# Nanobody replacements against a Xenorhabdus bovienii AMP-binding protein

Target, AMP-binding protein from Xenorhabdus bovienii: QASPLSARDRVLQFTAVAFDTAVSEIFPTLAAGATLILRPTHLHIPDTEFNAFLQEQRITVLDVPTAFWHLWVQELAAGRCSFSRYLRTVTV

Starting nanobody, numbered sequentially along the chain: QVQLQESGGGLVQAGGSLRLSCAASGTSGSVNLVGWYRQAPGKERELVAGIASGYLTVYADSVKGRFTISRDNAKNTVYLQMNSLKPEDTAVYYCAVDVNPYYPRRGPYEYWGQGTQVTVSS

Predicted structure:
Amino acid sequence: QASPLSARDRVLQFTAVAFDTAVSEIFPTLAAGATLILRPTHLHIPDTEFNAFLQEQRITVLDVPTAFWHLWVQELAAGRCSFSRYLRTVTV
Amino acid sequence: QVQLQESGGGLVQAGGSLRLSCAASGTSGSVNLVGWYRQAPGKERELVAGIASGYLTVYADSVKGRFTISRDNAKNTVYLQMNSLKPEDTAVYYCAVDVNPYYPRRGPYEYWGQGTQVTVSS
Repeated sequence: QASPLSARDRVLQFTAVAFDTAVSEIFPTLAAGATLILRPTHLHIPDTEFNAFLQEQRITVLDVPTAFWHLWVQELAAGRCSFSRYLRTVTV
Repeated sequence: QVQLQESGGGLVQAGGSLRLSCAASGTSGSVNLVGWYRQAPGKERELVAGIASGYLTVYADSVKGRFTISRDNAKNTVYLQMNSLKPEDTAVYYCAVDVNPYYPRRGPYEYWGQGTQVTVSS
């Protein structure tokens, strides 16, 4: 069940900083009092390291590109990883 | 073999609401991946919303904050609550599920429904 952002959320900023992210990611996160976590540039595919990062940082919400989501689901369906239990909502 | 039946589509004015249902039959097992896709005339089918692993909700950016996906495990039924509907939401909506996510197959979903038409008039 999806819910609005709250102060308890930890939001991963997936989009590169050079893109205009202030309106779409940064401001809503700050307005909710949530924590914004920047994605390390080397974590650009949904591999074991990416999923471990989500768990280590307790990410609850993130937006991802459609192609990334499809690859991520393929890895999960193959049984190579599982979603972090902290993760509650993904936007595509 | 799993069969999916969508219902709840129809004609509604912009700003209105509809709730789509997807009932699974053919097995009594749990659904591990479930999603709603939509296809408007002349467009490719796109993800609308989904539930992964029974708890992780997924939304297309275009419907975030307006649509809510949920599941009633006792009825093996998934719902898509669609609020604040816009003419751009007009499409055939398809339910898709995967009851065995580890078995090799094409794409992330194994079974697809026949679709239910949603039409939002201005």

All structures and binding outcomes here are computed, not measured.

## Y to D at position 55, T to E at 57, P to W at 108

In the binder's CDR2, Y55 hydrogen-bonds to the target's F83 and S84 backbone, while T57 bonds to target R88, T89 and V90. CDR3's P108 rests on target V73. Predicted binding is much weaker than for the starting design, which remains the baseline. No reliable pose emerges, and no single replacement can be blamed.

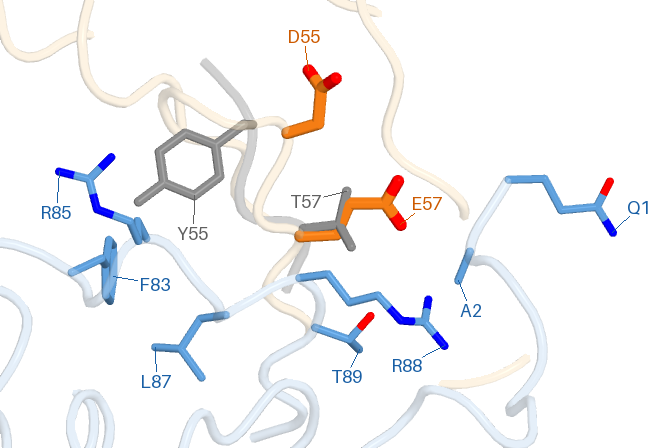
Replacements Y55D and T57E near target F83, R85 and R88, with old side chains gray, new ones orange and target residues blue. Only one of the repeated predictions is pictured each time, with dashes for its possible hydrogen bonds; only those that persist from model to model count as bonds in the text.

## E to W at position 110

Binder E110, in CDR3, has no steady target contact. This mutant has much weaker predicted binding and no dependable pose, which the contacts do not explain.

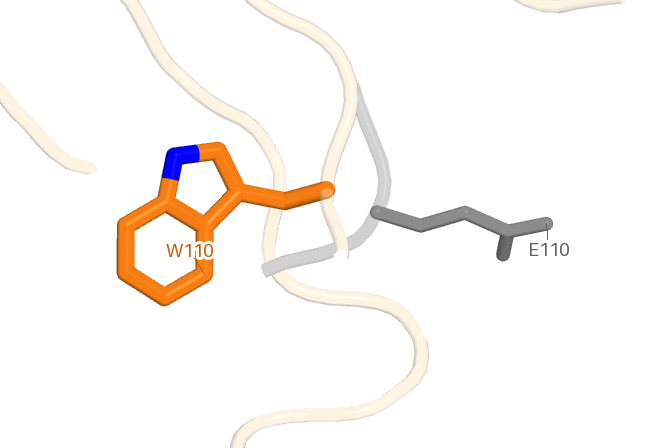
E110W on the baseline pose, with no target residue close enough to draw.

## Y to K at position 55, R to K at 105, P to A at 108

Binder Y55 touches target F83, S84 and R85, and P108 meets target V73. R105, in CDR3, has no lasting partner. Predicted binding is far weaker, and the pose is uncertain. Losing the tyrosine may contribute.

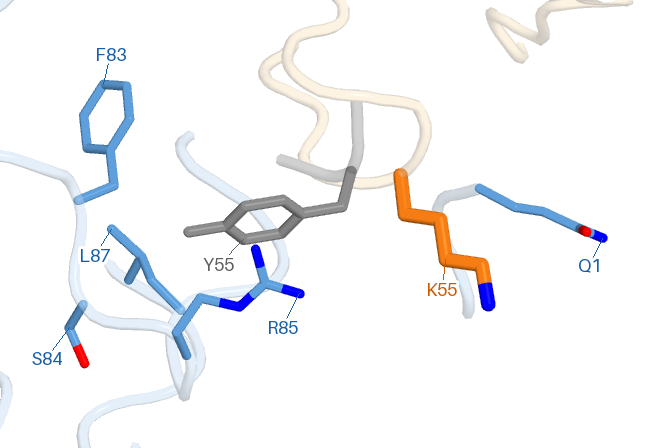
Y55K on the baseline pose, near target F83, S84 and R85.

## P to Y at position 101, R to Y at 105, P to E at 108

In CDR3, P101 grazes target A77 and A78, R105 is free, and P108 contacts target V73. The result is much weaker predicted binding, with no settled pose. Removing two prolines may loosen the loop.

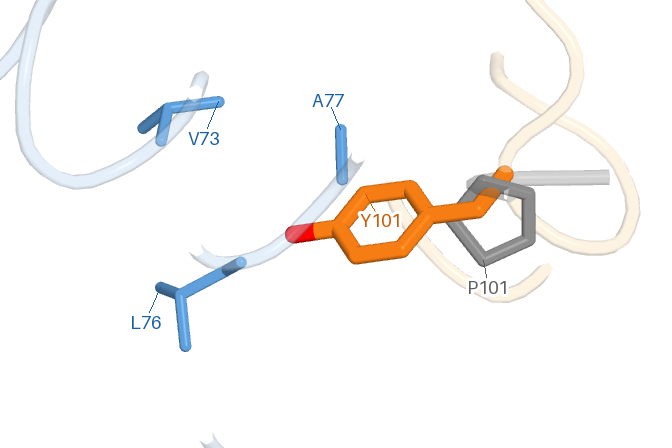
P101Y on the baseline pose, near target V73, L76 and A77.

## Y to G at position 55, P to D at 101, E to A at 110

Binder Y55 bonds to the target's 83–84 backbone, P101 brushes target A77 and A78, and E110 lacks a steady contact. Predicted binding is far weaker, without a trustworthy pose. Glycine gives up all of the tyrosine's side-chain contacts, one possible cause.

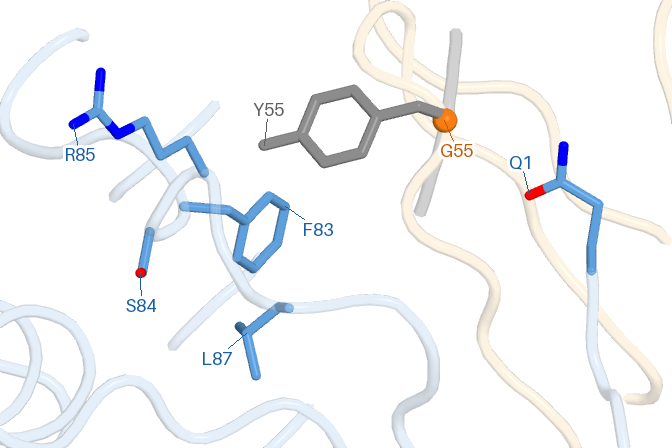
Y55G near target F83, S84 and R85.

## L to F at position 33, P to I at 101

CDR1's L33 only skims target V73, as CDR3's P101 does target A77 and A78. Predicted binding is weaker. With no clear pose, the reason remains open.

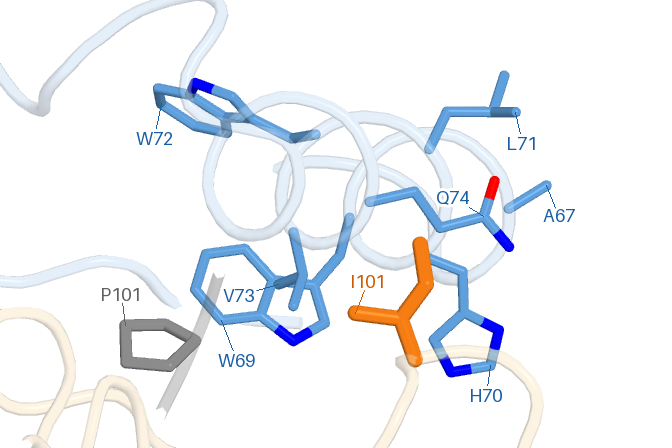
P101I on the baseline pose, near target W69, H70 and V73.

## S to D at position 53, L to D at 56, Y to F at 59

In CDR2, S53 grazes target F83, L56 lies against target F83 and 87–90, and Y59 pairs backbones with target V90 and V92. Binding is predicted to be much weaker, and no pose is convincing. Aspartate probably suits the greasy surface under position 56 poorly.

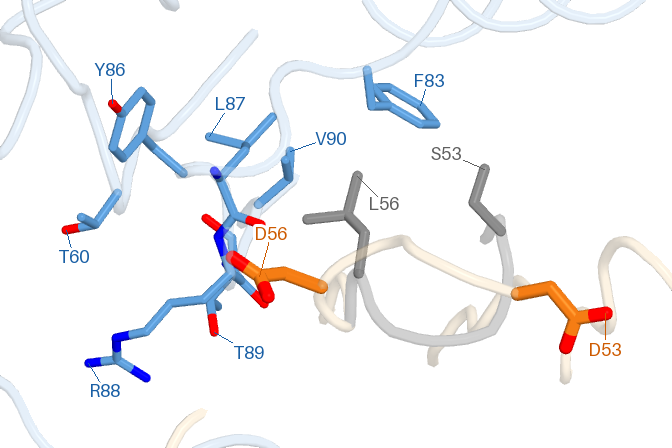
S53D and L56D on the baseline pose, near target F83, L87 and V90.

## L to V at position 56, E to W at 110

Binder L56 spans target F83 and 87–90, while E110 has no steady partner. Predicted binding is stronger, and this mutant becomes the baseline. V56 keeps to target F83 and L87, binder S53 settles against F83, and W110 makes no steady contact. Since W110 alone weakened predicted binding, valine makes the difference in that background, perhaps because its branched shape favors strand pairing.

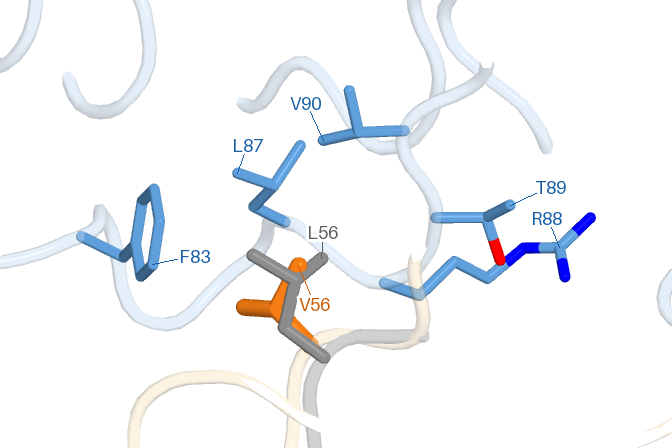
L56V near target F83, L87 and V90.

## V to K at position 56

Binder V56 sits on target F83 and L87. Predicted binding becomes much weaker, leaving no reliable pose. Lysine likely brings a charge onto a nonpolar patch, close to the target's positive R85 and R88.

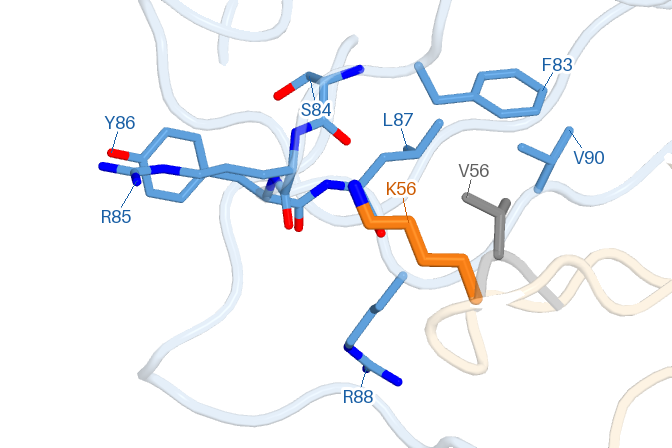
V56K on the baseline pose, near target F83, R85, L87 and R88.

## Y to L at position 55

Binder Y55 hydrogen-bonds to the backbone of target F83 and S84. The mutant shows weaker predicted binding. L55 makes no steady contact and the pose shifts, suggesting that the tyrosine's reach and hydroxyl help anchor CDR2.

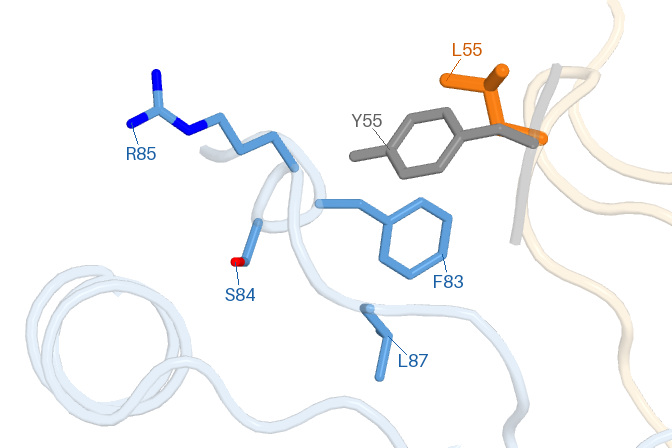
Y55L near target F83, S84 and R85.

## V to E at position 56, T to D at 57

Binder V56 covers target F83 and L87, and T57 pairs backbones with target R88 and V90. Predicted binding is far weaker, with the pose unresolved. Charge at 56 is again a suspect, and aspartate is generally a poor strand former.

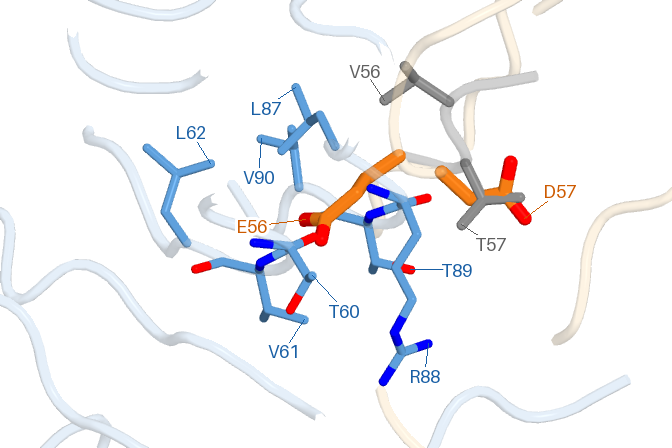
V56E and T57D on the baseline pose, near target L87, R88 and V90.

## L to Y at position 33

CDR1's L33 has no steady contact in the current baseline. Here predicted binding is stronger, so Y33 is carried forward. It hydrogen-bonds to target W69 and lies against W69 and V73. Framework Y37 and L47 gain target H70 and T66 respectively, although Y55 loses its bond to target F83. The longer, polar-tipped ring appears to draw the binder onto this helix.

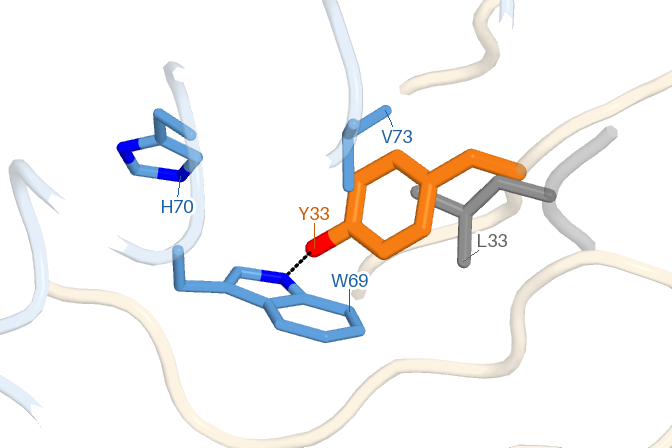
L33Y near target W69, H70 and V73.

## N to W at position 32, S to Y at 53, P to M at 108

CDR1's N32 and CDR3's P108 touch target A77, and CDR2's S53 touches target F83. Much weaker predicted binding follows, with no credible pose. The larger side chains may crowd the interface.

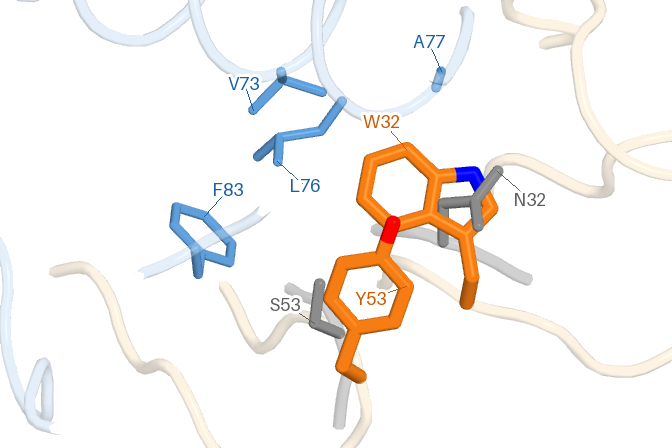
N32W and S53Y near target V73, A77 and F83.

## V to I at position 31, T to E at 57, D to L at 98

CDR1's V31 lacks a steady contact, T57 bonds to target R88, T89 and V90, and CDR3's D98 grazes target V73 and A77. Predicted binding is stronger, and all three replacements join the baseline. I31 stays free, E57 keeps the backbone pairing but drops threonine's extra bonds, and L98 nestles against target V73, Q74 and A77. Binder Y55 regains its bond to target F83. Leucine plausibly suits this largely nonpolar helix face, though its share is not isolated.

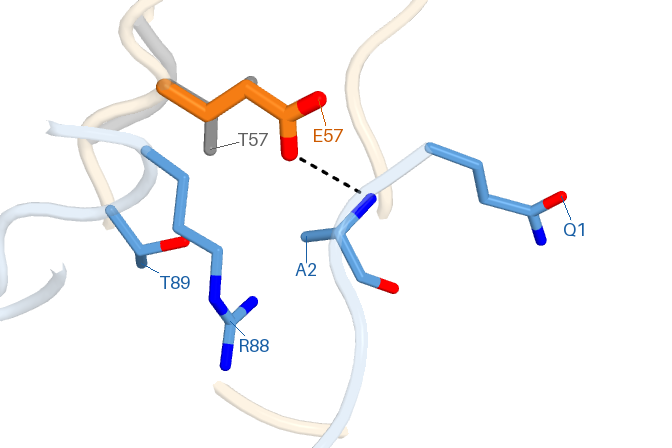
T57E near target R88 and T89.

## S to P at position 53, V to Y at 58, N to Y at 100

Binder S53 contacts target F83, V58 rests on target W69, V90 and V92, and CDR3's N100 bonds to the target's A77 backbone. This combination gives far weaker predicted binding and no firm pose. Tyrosine may be too bulky at 58, or proline may distort CDR2.

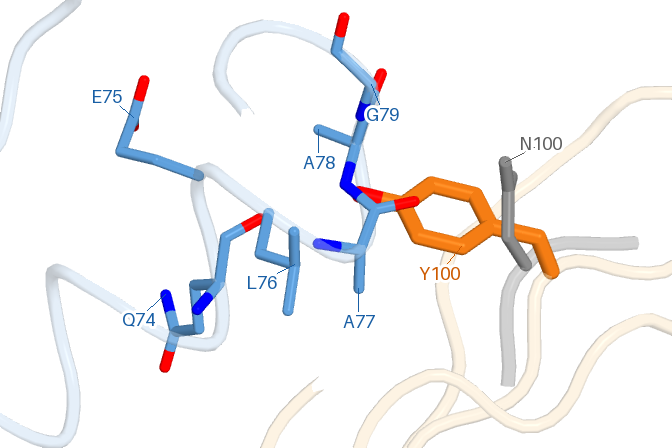
N100Y on the baseline pose, near target L76, A77 and A78.

## Y to P at position 55, E to G at 57, Y to W at 59

Binder Y55 bonds to target F83 and S84, while E57 and Y59 pair with the target backbone from R88 to V92. Predicted binding is weaker. G57 and W59 preserve the pairing, but P55 only brushes target R88, and binder S53 leaves target F83. Losing the tyrosine anchor is a likely contributor.

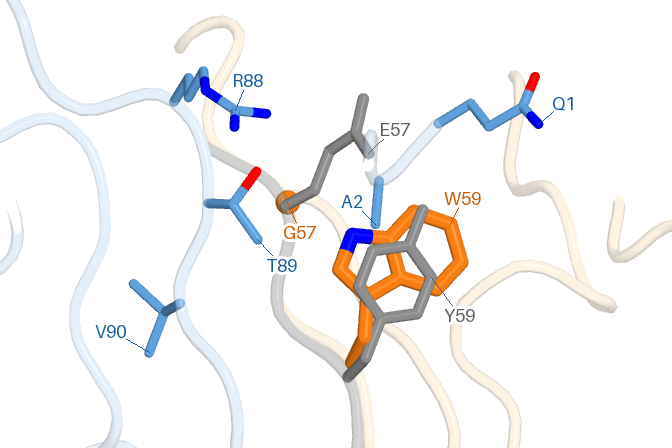
E57G and Y59W near target Q1, A2, R88 and V90.

## A to L at position 52, E to Y at 57, L to V at 98

CDR2's A52 sits against target W69 and F83, E57 pairs with the target backbone, and L98 covers target V73, Q74 and A77. The prediction is for much weaker binding. Y57 keeps the pairing, but L52 trades target F83 for L76, and V98 scarcely reaches the helix. Excess bulk at 52 and short reach at 98 may both matter.

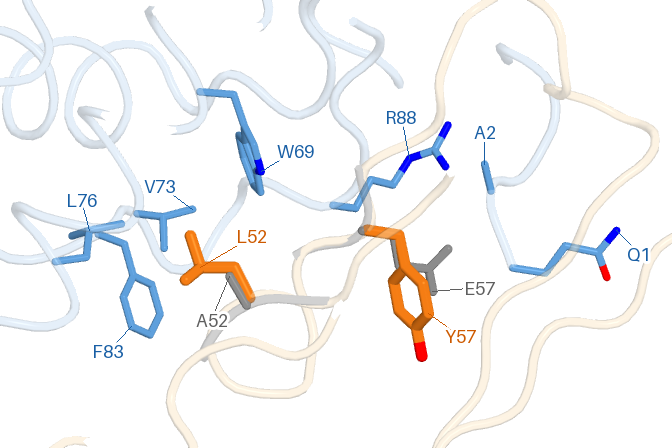
A52L and E57Y near target W69, L76, F83 and R88.

## Y to F at position 33, L to R at 98

Binder Y33 bonds to target W69, and L98 lies on target V73, Q74 and A77. Predicted binding is much weaker. F33 has no steady contact, R98 only skims the helix, and binder Y37 loses target H70. The missing hydroxyl and the added charge are both plausible causes.

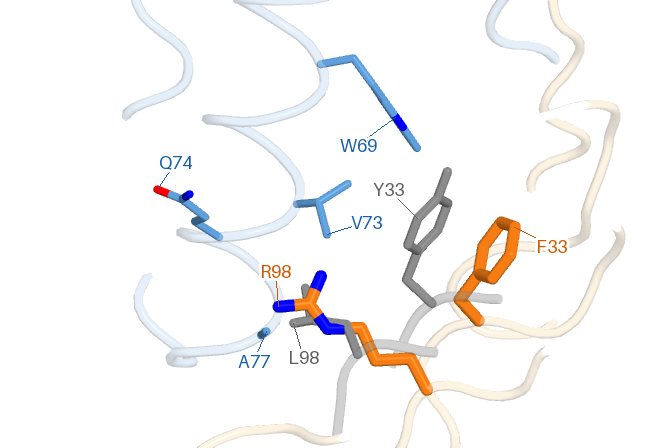
Y33F and L98R near target W69, V73 and A77.

## What the predictions favor

The best design carries I31, Y33, V56, E57, L98 and W110. Its modelled interface is confident, and its predicted binding is much stronger than at the start.

Final sequence: QVQLQESGGGLVQAGGSLRLSCAASGTSGSINYVGWYRQAPGKERELVAGIASGYVEVYADSVKGRFTISRDNAKNTVYLQMNSLKPEDTAVYYCAVLVNPYYPRRGPYWYWGQGTQVTVSS

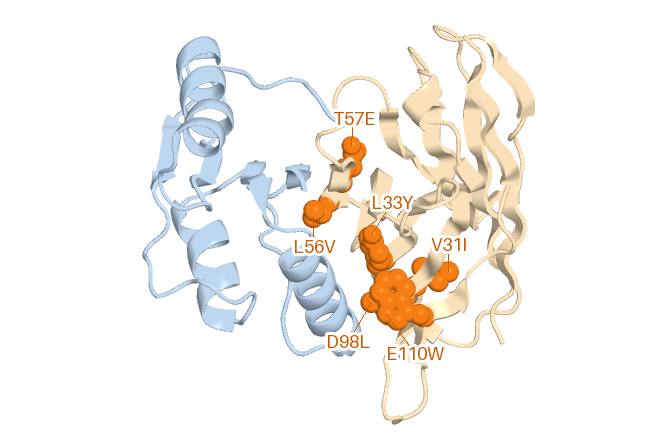
The final complex, with the target pale blue, the binder pale orange and side chains changed from the start as orange spheres.

The predictions favor backbone pairing of binder positions 57, 59 and 61 with target 88–92. That pairing survives several side chains at 57, but does not ensure strong predicted binding. Beside it, they favor tyrosine at 55 for hydrogen bonds, and compact nonpolar residues at 52, 56 and 58 against target W69, F83, L87 and V90.

On the target's helix, they favor tyrosine at 33 to bond with W69, supported by framework Y37 and L47. Leucine at 98 covers target V73 to A77, though it was never tested alone. W110 touches target H70 in the final model, but its value is unproven.

The clearest things to avoid are charge at 56 and loss of Y55. Added bulk at 52, 53 or 58, and removal of the prolines at 101 or 108, also accompany weaker predicted binding, but only alongside other replacements.